Changes to a minibinder against MqsR

The target is the toxin MqsR (motility quorum-sensing regulator) from Actinomycetes.

Target sequence: MELDPPRLVDRWPKLGRQLREALVRDDEAGLASQVDGLLILEMCSCDDDFCQSFYTQPAPNGAYPADRHRNWYPEDDQPGWNGHLILDVVDERIAFVEVLHRPPLD

Starting binder: NSNYRKRLVFALNKVLKLAIEDAEDDKELQRSFMKKYRSVKSLISIDGGLEDAGTIQEIKLMIRDMIDENNLSDESIDAIYELIDLLEEMARQ

Predicted structure:
């Protein structure tokens, strides 16, 4: 039984770098500083390769609290990105990384 | 399993995948579908969104607009109606 989930930057170093750079570019230094510590806790249970999304905080039992949640996605339309990247952020901590319509992560 | 949010996200992702495939190389259309996806996903993900009948109706209208474009495959249209049926099931709760 695996009890030590992998770090995002170790499992998918390219995604980790791209995420950090996009956050810095969008003036999200607080979120960018979190990237090195993100763990891949649980993959989205999607049954295809369109969605490679994953939780970096335990999945909520239900919904995110509306008054403490926001989405973030890159302002630029794809400077070197393939696909789409969206974060769920709760209490200014990254909770879920949504990766859509992108070649298999490496 | 009675977790409607997970079921809605699964259904919405299926709609997006099929709609993006139907758009082929039309990047402007793909971007339009992504904008609708982001709006609907945000409403699904937060407390209070799905308990409000006005929000459910707003989501249904956004999703029905995809059908009205007349460029979607039968498979995409079927996925859209499955999503709408799930929203209506929720509204009856």
């Amino acid at each position: 039984m695996e009890l030590d989930p992998p770090r995002l930057v170790d499992r998918w170093p390219k995604l980790g770098r791209q995420l950090r750079e996009a956050l810095v570019r969008d003036d999200e230094a607080g979120l960018a500083s979190q990237v090195d510590g993100l763990l891949i806790l649980e993959m989205c249970s999607c049954d295809d390769d369109f969605c490679q999304s994953f939780y970096t905080q335990p999945a909520p039992n239900g919904a995110y609290p509306a008054d403490r949640h926001r989405n973030w996605y890159p302002e630029d339309d794809q400077p070197g990105w393939n696909g789409h990247l969206i974060l769920d952020v709760v209490d200014e901590r990254i909770a879920f990384v949504e990766v859509l319509h992108r070649p298999p992560l490496d | 399993n009675s977790n409607y949010r997970k079921r809605l996200v699964f259904a919405l992702n299926k709609v997006l995948k099929l709609a993006i495939e139907d758009a082929e190389d039309d990047k402007e259309l793909q971007r339009s579908f992504m904008k609708k996806y982001r709006s609907v996903k945000s409403l699904i993900s937060i407390d209070g969104g799905l308990e409000d009948a006005g929000t459910i109706q707003e989501i249904k209208l956004m999703i029905r607009d995809m059908i009205d474009e007349n460029n979607l495959s039968d498979e995409s249209i079927d996925a859209i109606y499955e999503l709408i049926d799930l929203l209506e099931e929720m509204a009856r709760q």

All structures and binding effects described here are computed predictions, not experimental measurements.

1. The first trial is S45I. Binder S45, in helix 2, forms a backbone-to-backbone hydrogen bond with target Y64. If S45I is applied, predicted binding goes up sharply. Isoleucine keeps that bond and also packs against Y64, so the gain probably comes from burying nonpolar surface against the tyrosine. The change is carried forward.

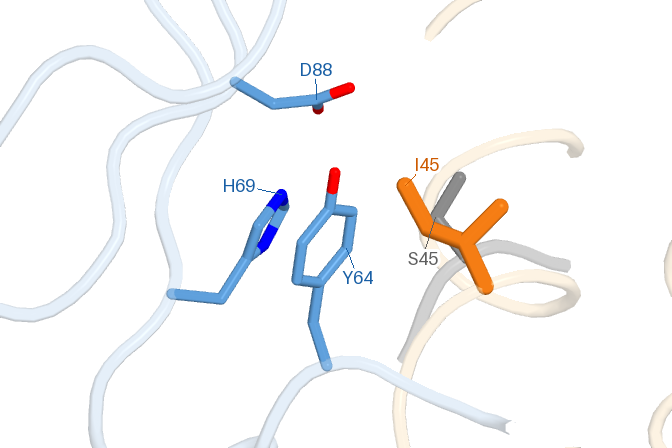
S45I with target Y64, H69 and D88, showing the old side chain in gray, the new one in orange and target residues in blue. Throughout, dashed lines are the polar contacts of just the one model drawn; only those that persist from model to model count as bonds in the text.

2. D47I changes a binder loop residue that rests against target P65 and hydrogen-bonds to the backbone of Y64 and A66. This variant should come out far behind the running best. I47 holds no steady contact, and binder I46 loses target H69. A branched, nonpolar side chain here may disturb how the loop sits.

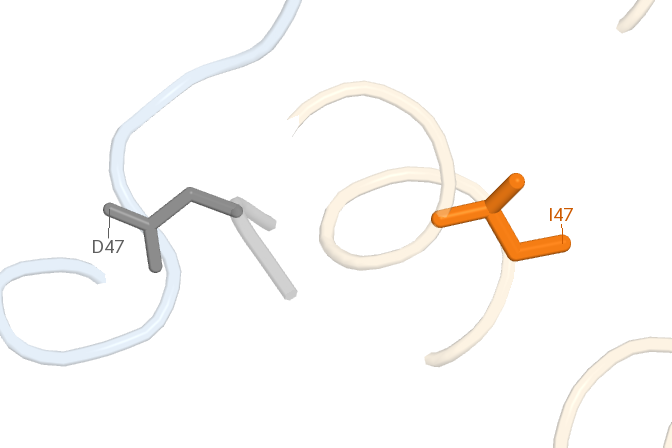
D47I, with the old binder laid onto the new pose and no target residue near enough to draw.

3. I45N replaces the isoleucine lying against target Y64. With it, the binder likely ranks far below the running best. The backbone bond survives, but the packing disappears, as does the hydrogen bond from binder S42 to target N71. Like serine, asparagine seems too polar for this spot.

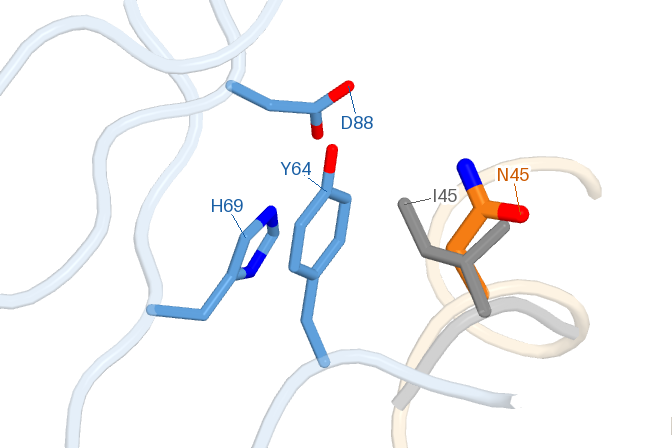
I45N with target Y64, H69 and D88.

4. I20L changes a helix 1 residue touching target F50 and H101. Given this change, the binder is expected to bind about as well as before. Leucine keeps both contacts, suggesting that either isomer fits. Elsewhere, binder R5 reaches target G62, while binder S42 loses its bond to target N71. The running best stays.

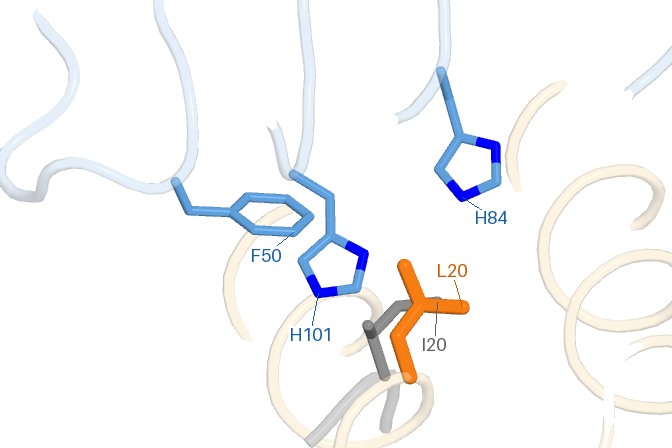
I20L with target F50, H84 and H101.

5. L16Y+I45W puts aromatic rings where the binder meets target F50 and Y64, respectively. The pair leaves a much weaker predicted binder. It cannot be placed reliably on the target, so its contacts are unknown. Crowding is plausible, but neither change can be singled out.

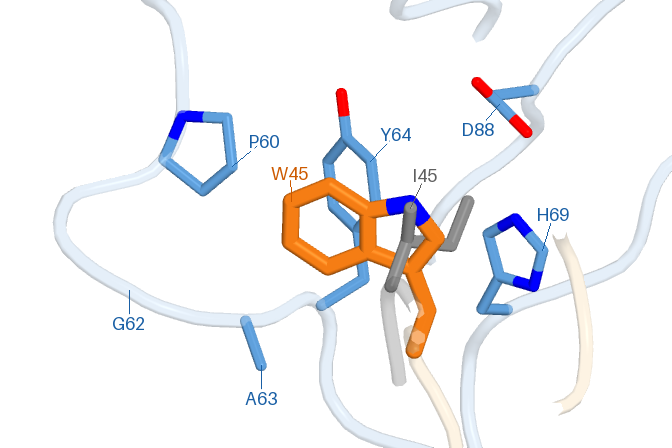
I45W, with the variant laid onto the earlier design's pose, among target residues including A63, Y64 and H69.

6. Y37S shortens a helix 2 residue that packs against target I86, E98 and L100 and hydrogen-bonds to E98. If it is applied, binding is expected to fall steeply. No dependable binding pose emerges. Serine is probably too small to cover the strand surface beneath the tyrosine ring.

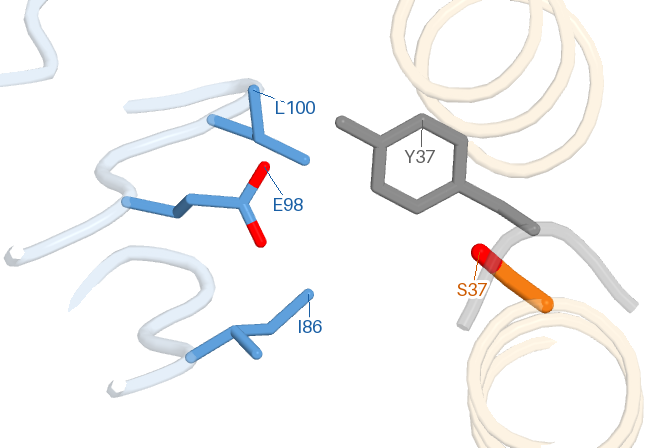
Y37S with target I86, E98 and L100.

7. L16F+I45F again changes the binder residues touching target F50 and Y64. It should finish far behind the running best. The binder's placement is once more uncertain. Even purely nonpolar rings seem to fit poorly at one or both positions, perhaps because of their bulk.

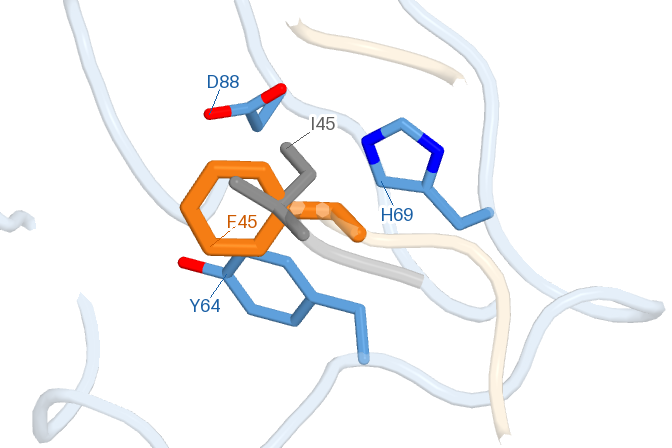
I45F, with the variant laid onto the earlier design's pose, beside target Y64, H69 and D88.

8. I20W enlarges the residue contacting target F50 and H101. With it, the binder likely ranks below the running best. Tryptophan touches target H84 and H101 and hydrogen-bonds to H101, but gives up F50. The added contacts apparently do not repay the loss of an aliphatic fit against that ring.

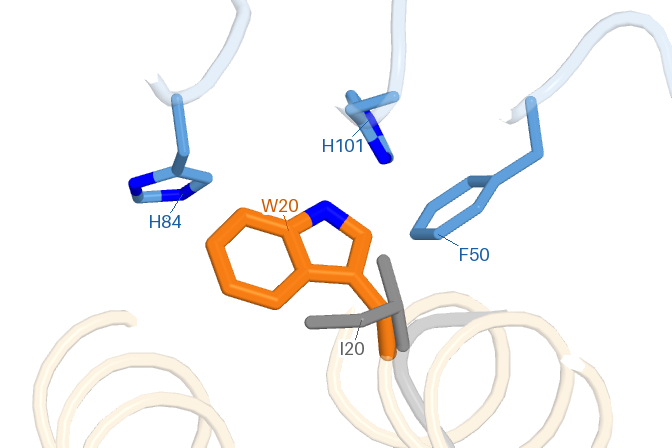
I20W with target F50, H84 and H101.

9. I20L+R38I pairs the leucine change near target F50 and H101 with replacement of a helix 2 arginine lying on target Y73 and I86. Given both, the binder is predicted to bind better. I38 keeps those partners and adds target N71. Binder M34 now reaches target Y73, and binder R31 hydrogen-bonds to the target backbone at P74 and E75. Since I20L alone makes little difference, R38I probably supplies the gain, an uncharged side chain suiting this largely nonpolar patch. Both changes are carried forward.

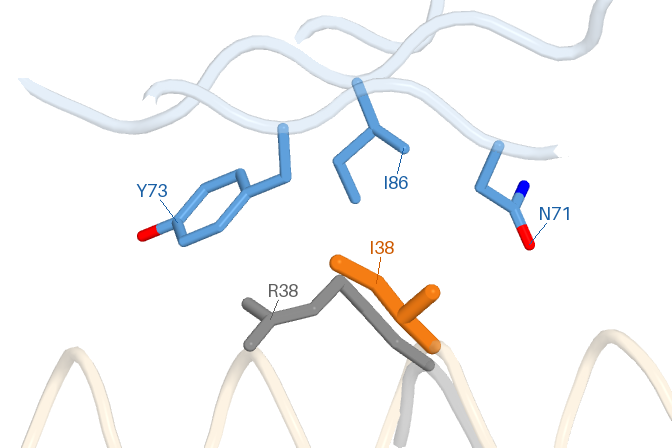
R38I with target N71, Y73 and I86.

10. N13K+I63M changes a helix 1 asparagine that only grazes target F50 and E98, and a helix 3 isoleucine with no lasting target contact. The pair leaves a stronger predicted binder. K13 lies against target C46 and forms a salt bridge with E98, while binder K41 gains one with target D88. M63 still has no steady partner. Lysine's reach and charge offer an explanation, though neither change is tested alone. Both are kept.

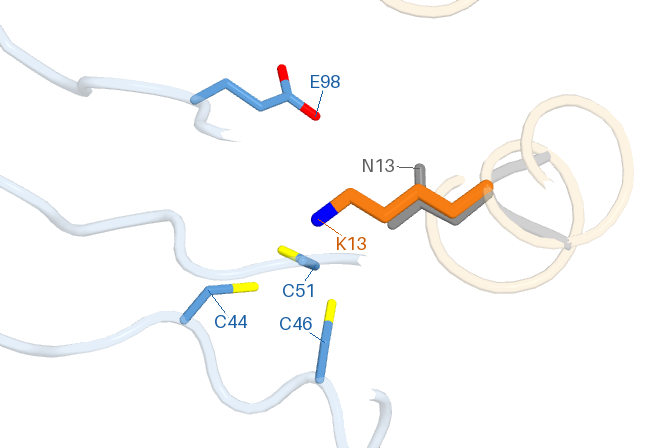
N13K with target C44, C46, C51 and E98.

11. L20I+D47E changes the leucine on target F50 and H101 and the aspartate whose backbone bonds to target Y64. If both are applied, predicted binding stays about flat. All those contacts persist. Unlike isoleucine, glutamate at binder position 47 retains the acidic character that may help seat the loop. Neither change is kept.

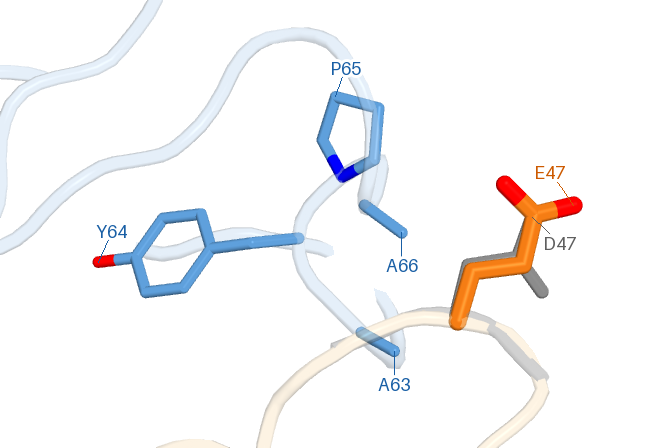
D47E with target A63, Y64, P65 and A66.

12. K17V+M34S changes a helix 1 lysine that salt-bridges to target D48 and touches F50, and a helix 2 methionine resting on target Y73, H84 and I86. It should come out far behind the running best. V17 keeps only F50, and S34 only hydrogen-bonds to H84. Binder L16 and L20 also lose target F50. The missing salt bridge, the lost packing or both could be responsible.

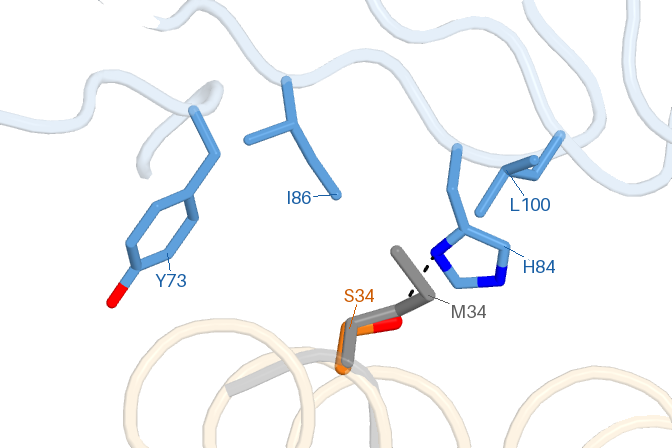
M34S with target Y73, H84, I86 and L100.

13. S2K+Y37Q changes a serine with no stable target contact and the tyrosine covering target I86, E98 and L100. With both, the binder likely ranks below the running best. K2 finds no steady partner, and Q37 merely brushes E98. Losing the ring is the likelier cause, although this trial does not isolate it.

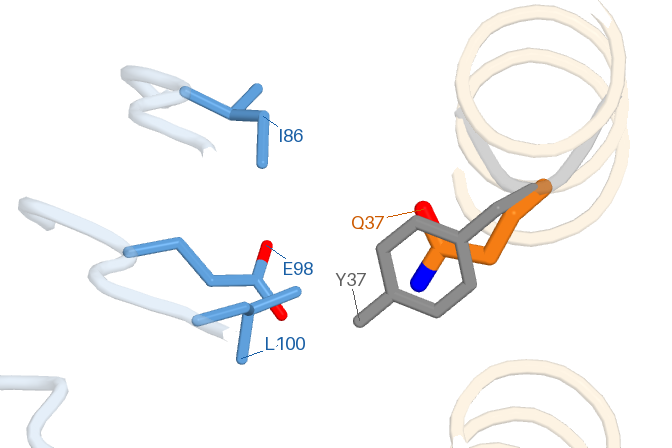
Y37Q with target I86, E98 and L100.

14. I38V removes one carbon from the residue touching target N71, Y73 and I86. Given this change, the binder is predicted to bind worse. Valine keeps the same partners, but binder M34 loses target Y73 and binder R31 loses target D76, even as binder K35 gains Y73. Isoleucine may fill the space better and so support its neighbors.

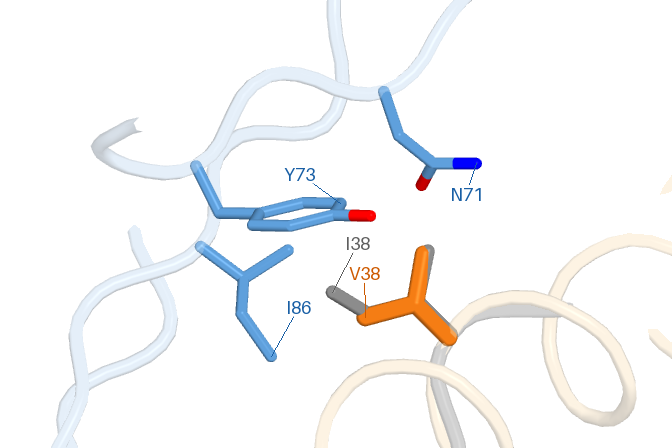
I38V with target N71, Y73 and I86.

15. Y37N replaces only the tyrosine on target I86, E98 and L100. It leaves a weaker predicted binder. Asparagine makes no lasting contact, and new contacts from binder K13, Q30 and K35 do not compensate. As with serine and glutamine, a smaller polar group seems unable to stand in for the ring.

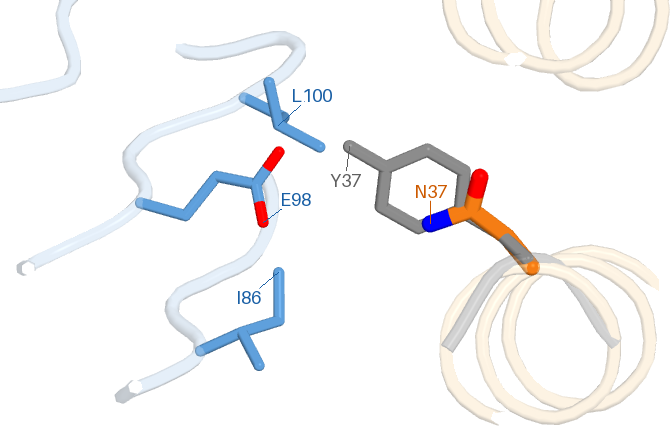
Y37N with target I86, E98 and L100.

16. K41G removes a helix 2 side chain that salt-bridges to target D88 and E98. If it is applied, binding is expected to stay roughly flat. Both bridges vanish, along with the bond from binder S42 to target N71, while binder Q30 gains a hydrogen bond to target H84. The contacts do not readily explain this result, though salt bridges often barely repay the cost of shedding water. The change is not kept.

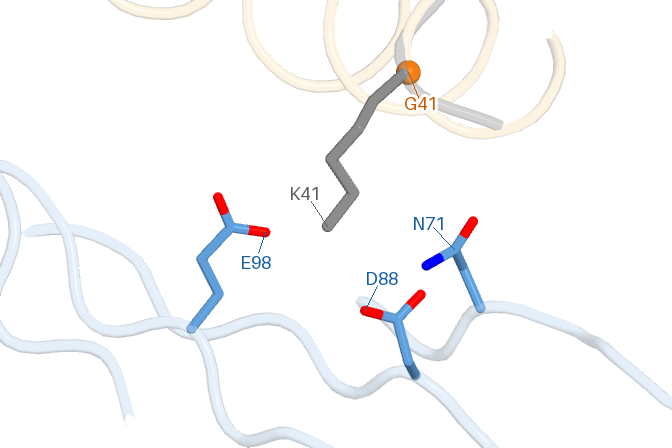
K41G with target N71, D88 and E98.

17. K13M+I46V changes the lysine contacting target C46 and E98 and the loop isoleucine on target A66 and H69. It should come out about level with the running best. M13 loses the salt bridge but packs against target C46 and C51, and V46 keeps both partners. Packing may substitute for charge at binder position 13, although the two changes could offset each other. The running best stays.

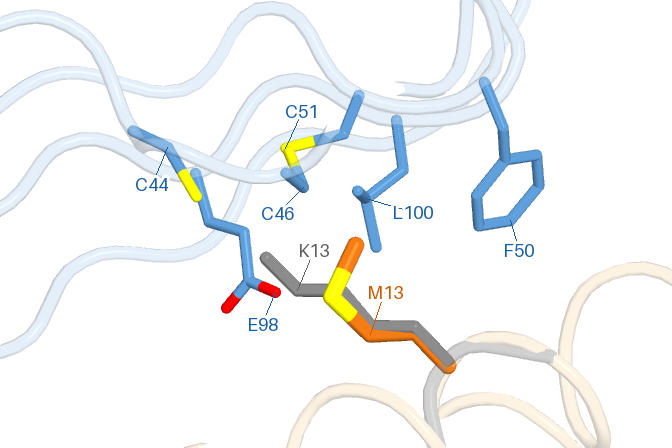
K13M with target C44, C46, F50, C51, E98 and L100.

The best design overall comes from trial 10. It carries N13K+I20L+R38I+S45I+I63M and is predicted to bind far better than the start.

Final binder: NSNYRKRLVFALKKVLKLALEDAEDDKELQRSFMKKYISVKSLIIIDGGLEDAGTIQEIKLMMRDMIDENNLSDESIDAIYELIDLLEEMARQ

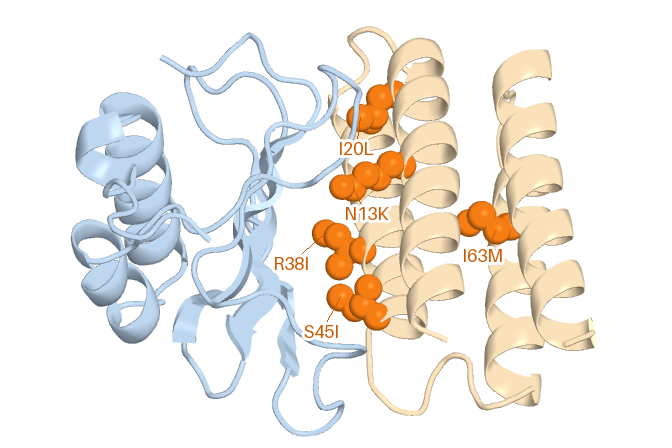
The final complex, with the target pale blue, the binder pale orange and side chains that differ from the start as orange spheres.

The predictions favor well-fitted, largely nonpolar side chains along binder helix 2: tyrosine at 37 over target I86, E98 and L100, isoleucine at 38 against target N71, Y73 and I86, and isoleucine at 45 against target Y64. They also favor leucine or isoleucine at binder position 20, beside target F50 and H101, and an acidic residue at loop position 47. Paired changes suggest, less firmly, keeping binder K17 and M34 and a long side chain at 13, whereas the salt bridges of binder K41 appear dispensable. In the binder, the predictions disfavor small polar residues at 37 or 45, arginine or valine at 38, tryptophan at 20, isoleucine at 47, and aromatic rings at 16 and 45 together.